Editing a minibinder against a YbjN domain-containing protein

The target is a YbjN domain-containing protein from Lachnospiraceae.

Target sequence: MEKITYSNEIAAIVKQFLDADDWHYSFDENLGIFDFGVRTGSRIQKIKYLVDVKKDGVVFYGFCPISADPDDAEMMARMAEFFCRVNHSLLNGSFEFDFRDGEIRYKSYVDCDGVLPSTEVIRNNIYCIFGMYKRYAPGITDIIFADCSAKDAVAKCEKSQE

Starting binder, 87 residues: DRDDRDFTAEIIDIDDDEVEVEVRWNGATILLFLDKDELRKKPVKLYLVGAALVIEKVGDEYVVKLRKENDDGDYVLSKEVVAKRKN

In silico complex, binder last:
């Protein structure tokens, strides 16, 4: 299988951070992808991370272990509205909602064209995903399991953050 | 309606330290990442909204229970399945 072109320098920086912060991960040398998880101790239990190193950047993904039912049009519509409302206020990254299967993920990107990221930049993007799920997972579970409206779910999640 | 949907559990992966179980309930899919050492000591509980999933190892099997909260705040067994390997 053909090796995908990605920055060895960016991959080394990601590896440096993960090793220093004592993460247990796997790395696909053909694809330039780091794979690991974080247990949250909360309703969503674990976030699955992929850190996808590109030629001139790096993408951070955090996958939610809970998916909406793609055959439940009302749930899908409430979830879509919820993420649309949440994303409108975000500084970096966004939740992505796949209408085909109800998959939920968070994505952010660091443009490294002309400059390498520091390990602090890597840390901040990884920790941001954890913070996003800490803040918004209650809304996800309220919509799926408590028949909550998107607007009420957003208001509840954002009440403590002003 | 939604509460009449099947409650199922499937083992997706087993490694040295962890069992990954996919639970389907109320139309949603929930991935559980179960620590084997923790399960040997006590059931693992995941609290949802008005409900909880309780996972126990019984012999060589992983039993997944759905408990629903009643008016007194007690969680009462609603559904129970054995998580099955995909084959």
């Amino acid at each position: 299988m053909e090796k995908i072109t990605y920055s060895n320098e960016i991959a080394a920086i990601v590896k440096q951070f993960l090793d220093a912060d004592d993460w247990h991960y796997s790395f696909d040398e053909n694809l330039g992808i780091f794979d690991f998880g974080v247990r949250t101790g909360s309703r969503i239990q674990k976030i699955k991370y992929l850190v996808d190193v590109k030629k001139d950047g790096v993408v951070f993904y955090g996958f939610c272990p809970i998916s909406a039912d793609p055959d439940d049009a009302e749930m899908m519509a409430r979830m879509a509205e919820f993420f649309c409302r949440v994303n409108h206020s975000l500084l970096n990254g966004s939740f992505e909602f796949d209408f085909r299967d109800g998959e939920i993920r968070y994505k952010s990107y660091v443009d490294c064209d002309g400059v390498l990221p520091s390990t602090e930049v890597i840390r901040n993007n990884i920790y941001c995903i954890f913070g996003m799920y800490k803040r918004y997972a209650p809304g996800i579970t309220d919509i799926i399991f408590a028949d909550c409206s998107a607007k009420d779910a957003v208001a509840k999640c954002e009440k403590s953050q002003e | 309606d939604r509460d009449d949907r099947d409650f199922t559990a499937e083992i997706i992966d087993i490694d040295d330290d962890e069992v990954e179980v996919e639970v389907r309930w109320n139309g949603a899919t929930i991935l559980l990442f179960l620590d084997k050492d923790e399960l040997r000591k006590k059931p693992v509980k995941l609290y949802l909204v008005g409900a909880a999933l309780v996972i126990e190892k019984v012999g060589d099997e992983y039993v997944v229970k759905l408990r629903k909260e009643n008016d007194d705040g007690d969680y009462v067994l609603s559904k129970e399945v054995v998580a099955k390997r995909k084959n």

Every structure here, and every effect on binding, comes from computation and not from measurement.

1. Could you give me your verdict on D35L: a help, a hindrance, or neither for predicted binding? A help. Asp35, in a binder loop, only grazes the target's Arg39, whereas leucine settles against it. Trading a negative charge for a hydrocarbon beside an arginine may seem odd, but arginine has a long nonpolar stem, and covering that stem probably offers more than the aspartate's loose approach does. This mutant becomes the template, the best design so far and the one on which the next edit is made.

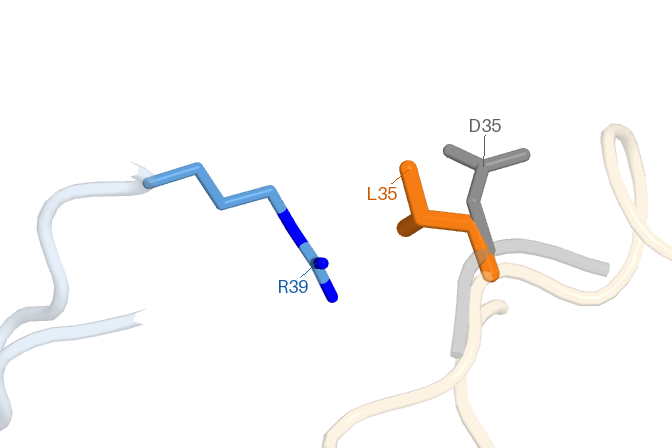
D35L beside the target's Arg39, with the old side chain in gray, the new one in orange and target residues in blue, as in all the close-ups. Throughout, dashed lines are the polar contacts of just the one model drawn; the discussion ignores those that don't recur across predictions.

2. How would you rate F33W for predicted affinity: positive, negative or null? Negative, most likely. The binder's loop residue Phe33 hydrogen-bonds through its backbone to the target's Arg39 and Gln45, and rests against the target's Lys46 and Lys48. Tryptophan keeps the backbone bonds and the contact with Lys46 but gives up Lys48. Farther off, the binder's Asn26 loses its hydrogen bond to the backbone of the target's Ile144. The larger ring may fit less neatly against the lysine stems, so Phe33 stays.

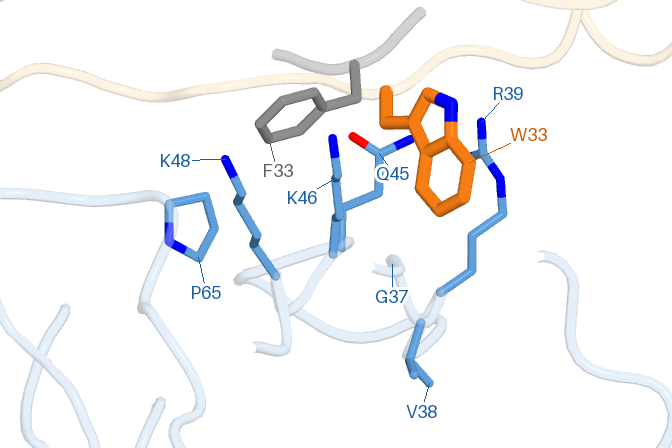
F33W among the target's Arg39, Gln45, Lys46, Lys48 and Pro65.

3. Is the R24Y mutant an improvement over the template in modelled binding? No, it's a step backward. Arg24, on the binder's second strand, just brushes the target's Asp69, and tyrosine finds no lasting partner on the target. The bond from the binder's Asn26 to the target's Ile144 disappears again. So faint an arginine contact is a thin explanation for the decline, and the contacts do not show why the neighboring bond goes. The template is unchanged.

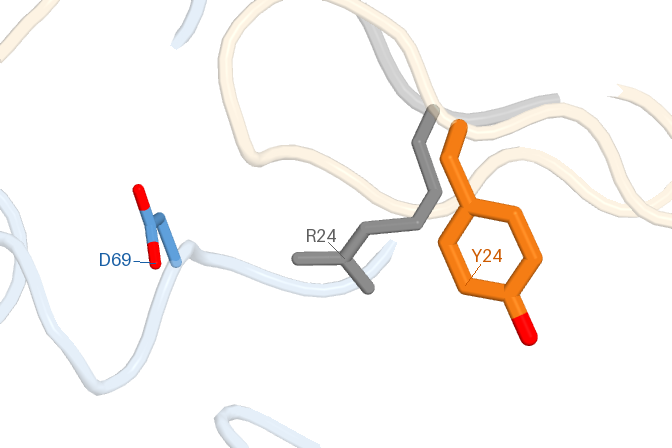
R24Y near the target's Asp69.

4. Is W25F+L32R expected to bind worse than the template? Yes, far worse, and the mutant cannot be placed on the target with any confidence. In the template, Trp25 on the binder's second strand lies against the target's Phe145, while Leu32 on the third strand hardly reaches the target's Gln45. Phenylalanine shrinks the aromatic surface, and arginine brings a positive charge toward a part of the target already rich in arginine and lysine. Either could be harmful, and we cannot separate them here. Neither is kept.

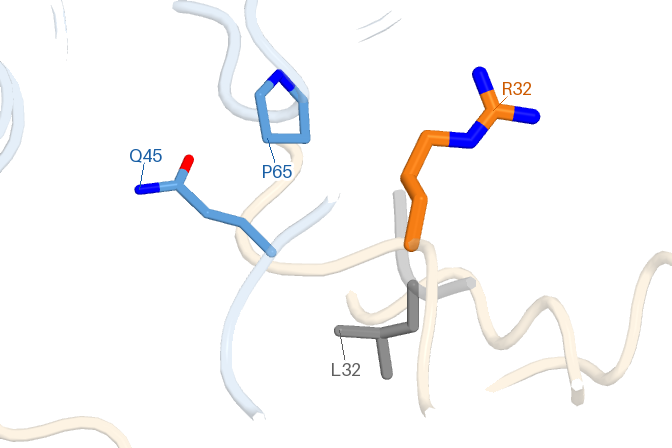
L32R with the target's Gln45 and Pro65.

5. What is your best estimate: does E18S strengthen, weaken or preserve binding? It weakens binding greatly, by this prediction, leaving no dependable docked arrangement. Glu18, in a binder loop, forms salt bridges with the target's Arg39 and Lys46. Serine is both shorter and uncharged, so it can replace neither the reach nor the attraction. That a single edit does so much suggests these bridges anchor the binder, and Glu18 stays.

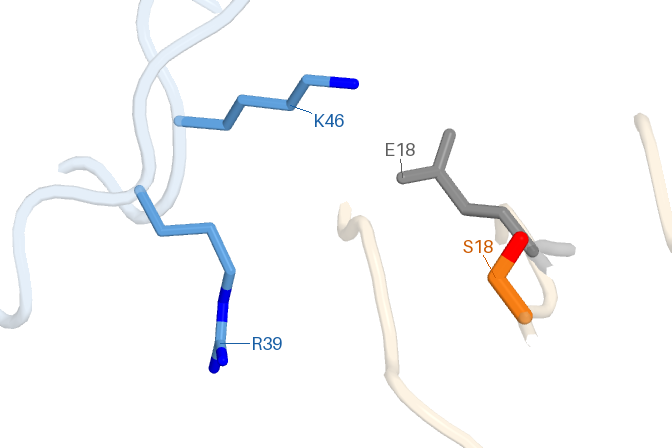
E18S facing the target's Arg39 and Lys46.

6. What is your verdict on L35M: a help, a hindrance, or neither? A hindrance, as modelled. Methionine lies against the target's Arg39 just as the binder's Leu35 does, and the visible loss is once more the distant bond between the binder's Asn26 and the target's Ile144. The local contacts do not explain the difference. Perhaps the branched, less flexible leucine makes a steadier cover for the arginine stem. The template keeps it.

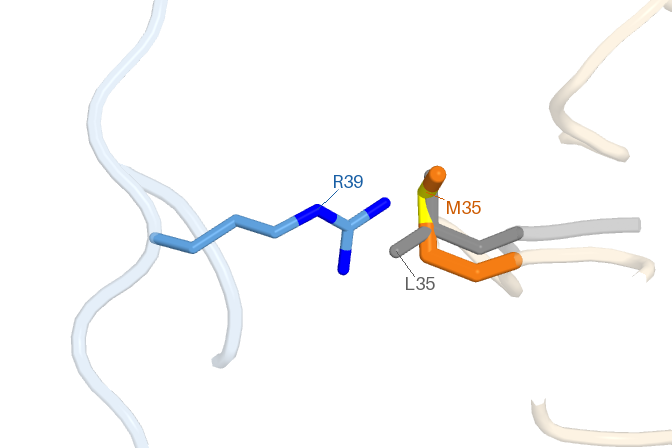
L35M alongside the target's Arg39.

7. Would you rate T29L+I30L+L32N as positive, negative or null for predicted affinity? Strongly negative, most likely, with no reliable complex emerging. All these edits fall on the binder's third strand. In the template, Thr29 pairs backbone to backbone with the target's Ser67, Ile30 leans on the target's Phe145, and Leu32 skims the target's Gln45. Threonine and isoleucine branch close to the backbone, which favors an extended strand, and asparagine is a poor strand former. Together the replacements may unsettle the edge that pairs with the target, though no single one can be blamed. All are dropped.

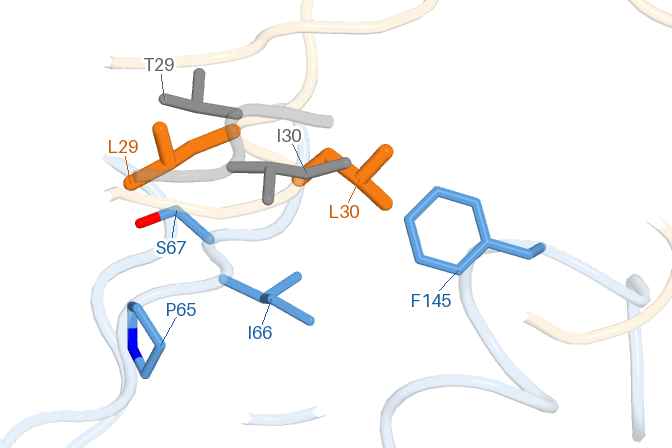
I30L and T29L near the target's Pro65, Ile66, Ser67 and Phe145, with the mutant laid onto the template's pose.

8. Does E18Q+L31Q improve on the template's predicted binding? No, it's a long step backward, and the binder's position becomes uncertain. Glutamine at binder position 18 removes the charge that pairs with the target's Arg39 and Lys46. Leu31, on the binder's third strand, both bonds to the backbone of the target's Pro65 and presses against that residue. Glutamine could in principle keep the backbone bond, but its polar tip is a poorer match for a proline ring. With both changed at once, their shares are unknown, and the template stands.

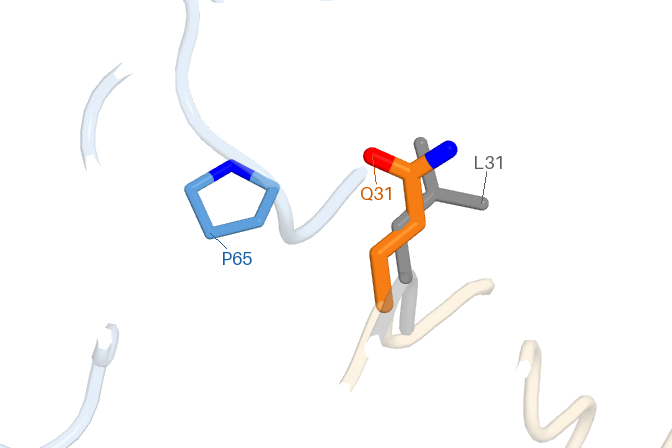
L31Q next to the target's Pro65.

9. Is E18Q+L32F+L48A computed to bind worse than the template? Yes, much worse, again without a trustworthy placement. Besides removing the charge of the binder's Glu18, this mutant puts a bulky ring at position 32, where leucine scarcely meets the target's Gln45. It also cuts back Leu48, which reaches from the binder's fourth strand to the target's Phe145. Alanine would be expected to leave a gap there, but this result cannot tell us what such a gap costs. None of the edits goes forward.

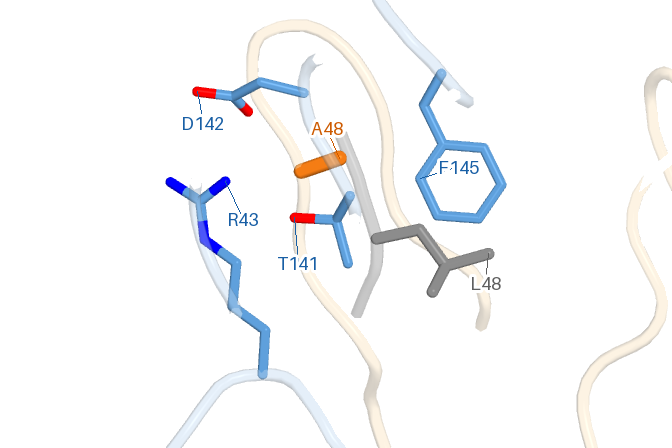
L48A with the target's Arg43, Thr141, Asp142 and Phe145.

10. By your best estimate, does E18Q alone strengthen, weaken or preserve binding? It weakens predicted binding sharply, and no convincing complex forms. Glutamine has nearly the size and shape of the binder's Glu18 and can still make hydrogen bonds, but it cannot form salt bridges with the target's Arg39 and Lys46. Taken with the serine result, this points to the negative charge as what matters. It also means E18Q is enough to account for mutants 8 and 9, which therefore say little about their other edits. Glu18 remains.

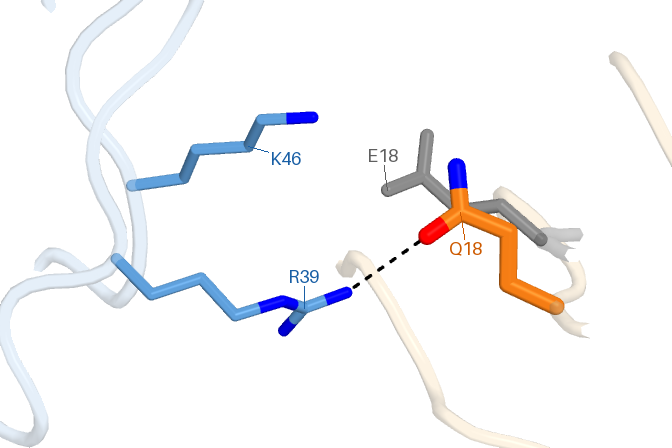
E18Q opposite the target's Arg39 and Lys46.

11. Is R24H+V49S a help, a hindrance, or neither for predicted binding? A large help. Val49, in a binder loop, makes only packing contacts, with the target's Thr141 and Ala146. Serine hydrogen-bonds to the target's Arg43, Thr141 and Asp142, including the backbone of Asp142, and nestles against the latter two. A small hydroxyl that can both donate and accept hydrogen bonds suits such a polar spot. Elsewhere, the binder's Phe33 now meets the target's Pro65, its Leu46 meets the target's Gln45, and its Leu48 meets the target's Arg43. His24, like the earlier tyrosine, gives up the faint contact with the target's Asp69 and holds no other. The contacts make serine the likelier source of the gain, but it is not tested alone. Both edits enter the template.

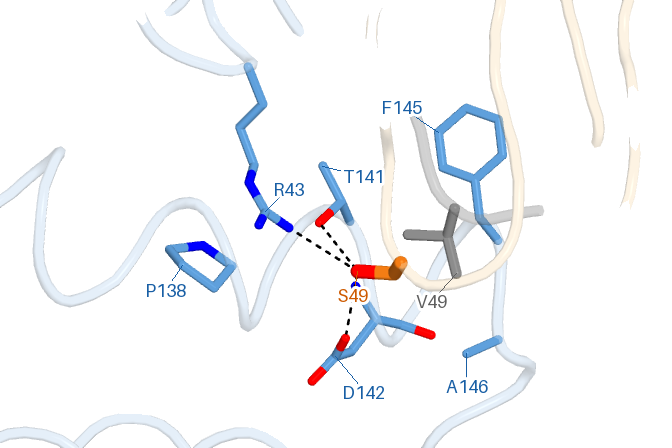
V49S among the target's Arg43, Pro138, Thr141, Asp142, Phe145 and Ala146.

12. How do you rate R2K+W25Y+L34P for predicted affinity: positive, negative or null? Positive, most likely. The binder's Arg2, in the loop at the start of the chain, has salt bridges to the target's Asp72 and Glu74, while lysine makes no persistent contact. Tyr25 takes over from tryptophan against the target's Phe145. In the loop after the third strand, Leu34 lightly brushes the target's Arg39 and Gln45, and proline brushes only Gln45. The new interactions arise at unedited positions: the binder's Arg5 forms a salt bridge with the target's Asp147, and the binder's Asn26 hydrogen-bonds to it too. The smaller ring may let its neighbors settle differently, or proline may stiffen its loop, but the credit cannot be assigned. The whole set is carried forward.

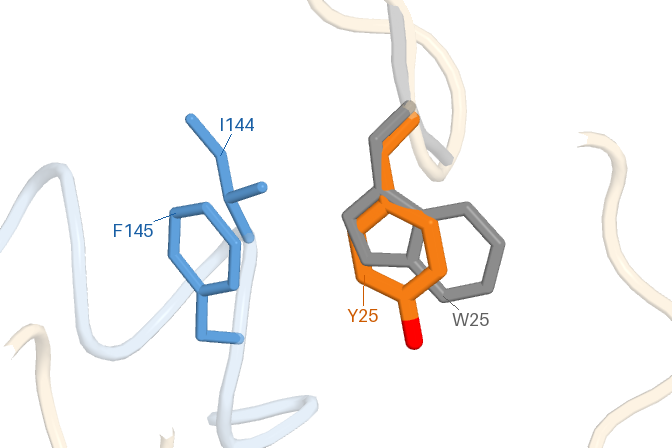
W25Y by the target's Ile144 and Phe145.

13. Is Y25A+G27L+L66R an improvement over the template in modelled binding? No, it's a major step backward, with no credible docking. The binder's Tyr25 and its Leu66, on the sixth strand, both touch the target's Phe145. Alanine strips away the ring, and arginine puts a charge into that nonpolar cluster. Gly27, in a binder loop, makes a backbone-to-backbone hydrogen bond with the target's Asp69, and a leucine side chain may crowd that close approach. Each is a plausible cause, none is isolated, and all are discarded.

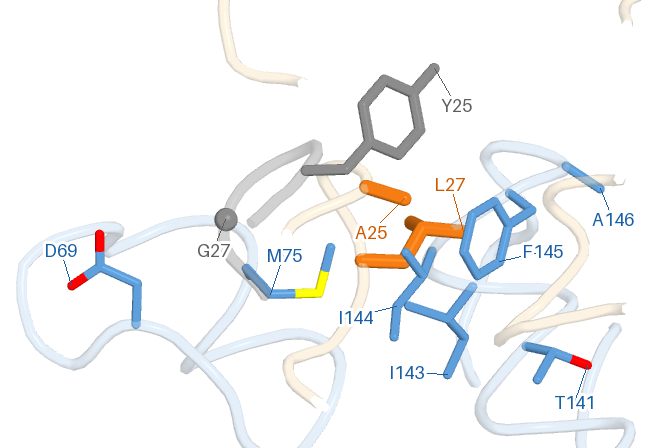
G27L and Y25A near the target's Asp69, Met75, Ile144 and Phe145, with the mutant laid onto the template's pose.

14. Is the L46W mutant predicted to bind worse than the template? No, they're comparable. Leu46, on the binder's fourth strand, lies against the target's Arg43 and Gln45, and tryptophan retains only Gln45. This position seems to have room for a large ring without gaining anything from it. The template keeps leucine.

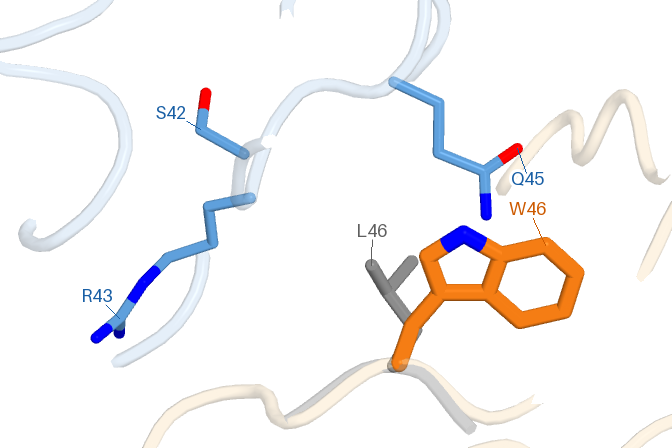
L46W beside the target's Ser42, Arg43 and Gln45.

15. Would you estimate that L32Q+F33K+P34Q strengthens, weakens or preserves binding? It weakens binding a great deal, by this prediction, and the binder shifts on the target. The binder's Phe33 makes backbone bonds to the target's Arg39 and Gln45 and rests on the target's Lys46. Lysine loses those bonds and only grazes Lys46, possibly because like charges repel. The flanking glutamines trade faint contacts with the target's Gln45 for equally faint ones, Gln32 with Ile44 and Pro65, and Gln34 with Arg39 and Lys46. The binder's Glu18 loses its bridge to the target's Arg39, and its Arg5 and Asn26 both let go of the target's Asp147. New packing, of the binder's Asn26 and Ala28 against the target's Phe145 and of its Leu46 against the target's Ile44, evidently does not compensate. The edits share the blame, and none is kept.

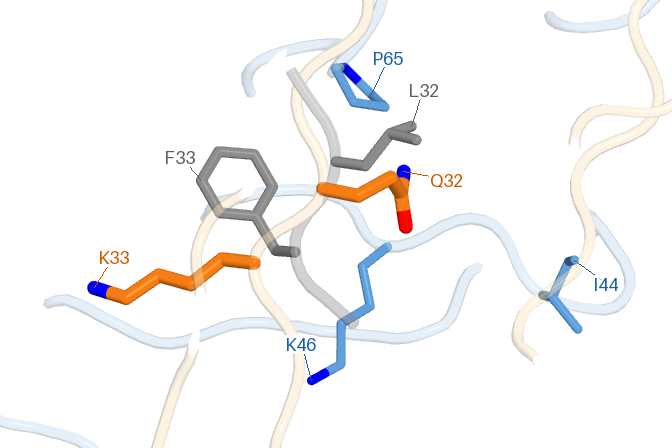
F33K and L32Q near the target's Ile44, Lys46 and Pro65, with the template laid onto the mutant's pose.

The best design overall is mutant 12, which carries R2K+R24H+W25Y+L34P+D35L+V49S. It is predicted to bind far better than the starting binder, and its interface is modelled with confidence.

Final sequence: DKDDRDFTAEIIDIDDDEVEVEVHYNGATILLFPLKDELRKKPVKLYLSGAALVIEKVGDEYVVKLRKENDDGDYVLSKEVVAKRKN

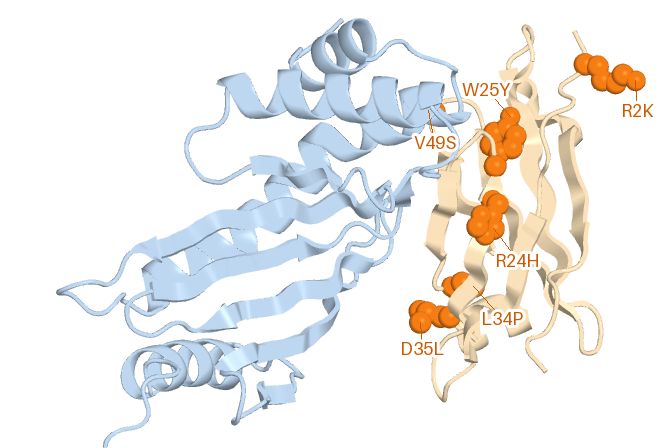
The whole final complex, with the target in pale blue, the binder in pale orange and the side chains that differ from the start as orange spheres.

So what does this target want? The predictions favor, most clearly, a glutamate at binder position 18 to pair with the target's Arg39 and Lys46. Nearby they favor phenylalanine at 33 against the target's Lys46, and leucine at 35 over the target's Arg39. Through the middle, the favored designs keep Gly27, Thr29 and Leu31 in backbone bonds with the target's Asp69, Ser67 and Pro65. They surround the target's Phe145 with an aromatic ring at 25 and the nonpolar Ile30, Leu48, Ala51 and Leu66. They also offer polar partners: Ser49 for the target's Arg43, Thr141 and Asp142, Asn26 for its Ile144 backbone and Asp147, and Arg5 for Asp147, though none of these is tested alone.

The predictions argue against neutralizing position 18 and, less strongly, against tryptophan at 33, methionine at 35 and tyrosine at 24, while extra bulk at 46 brings no benefit. On the evidence of combined edits only, they also discourage rewriting the third strand, putting a positive charge at 32 or 33, and hollowing out or charging the cluster around the target's Phe145.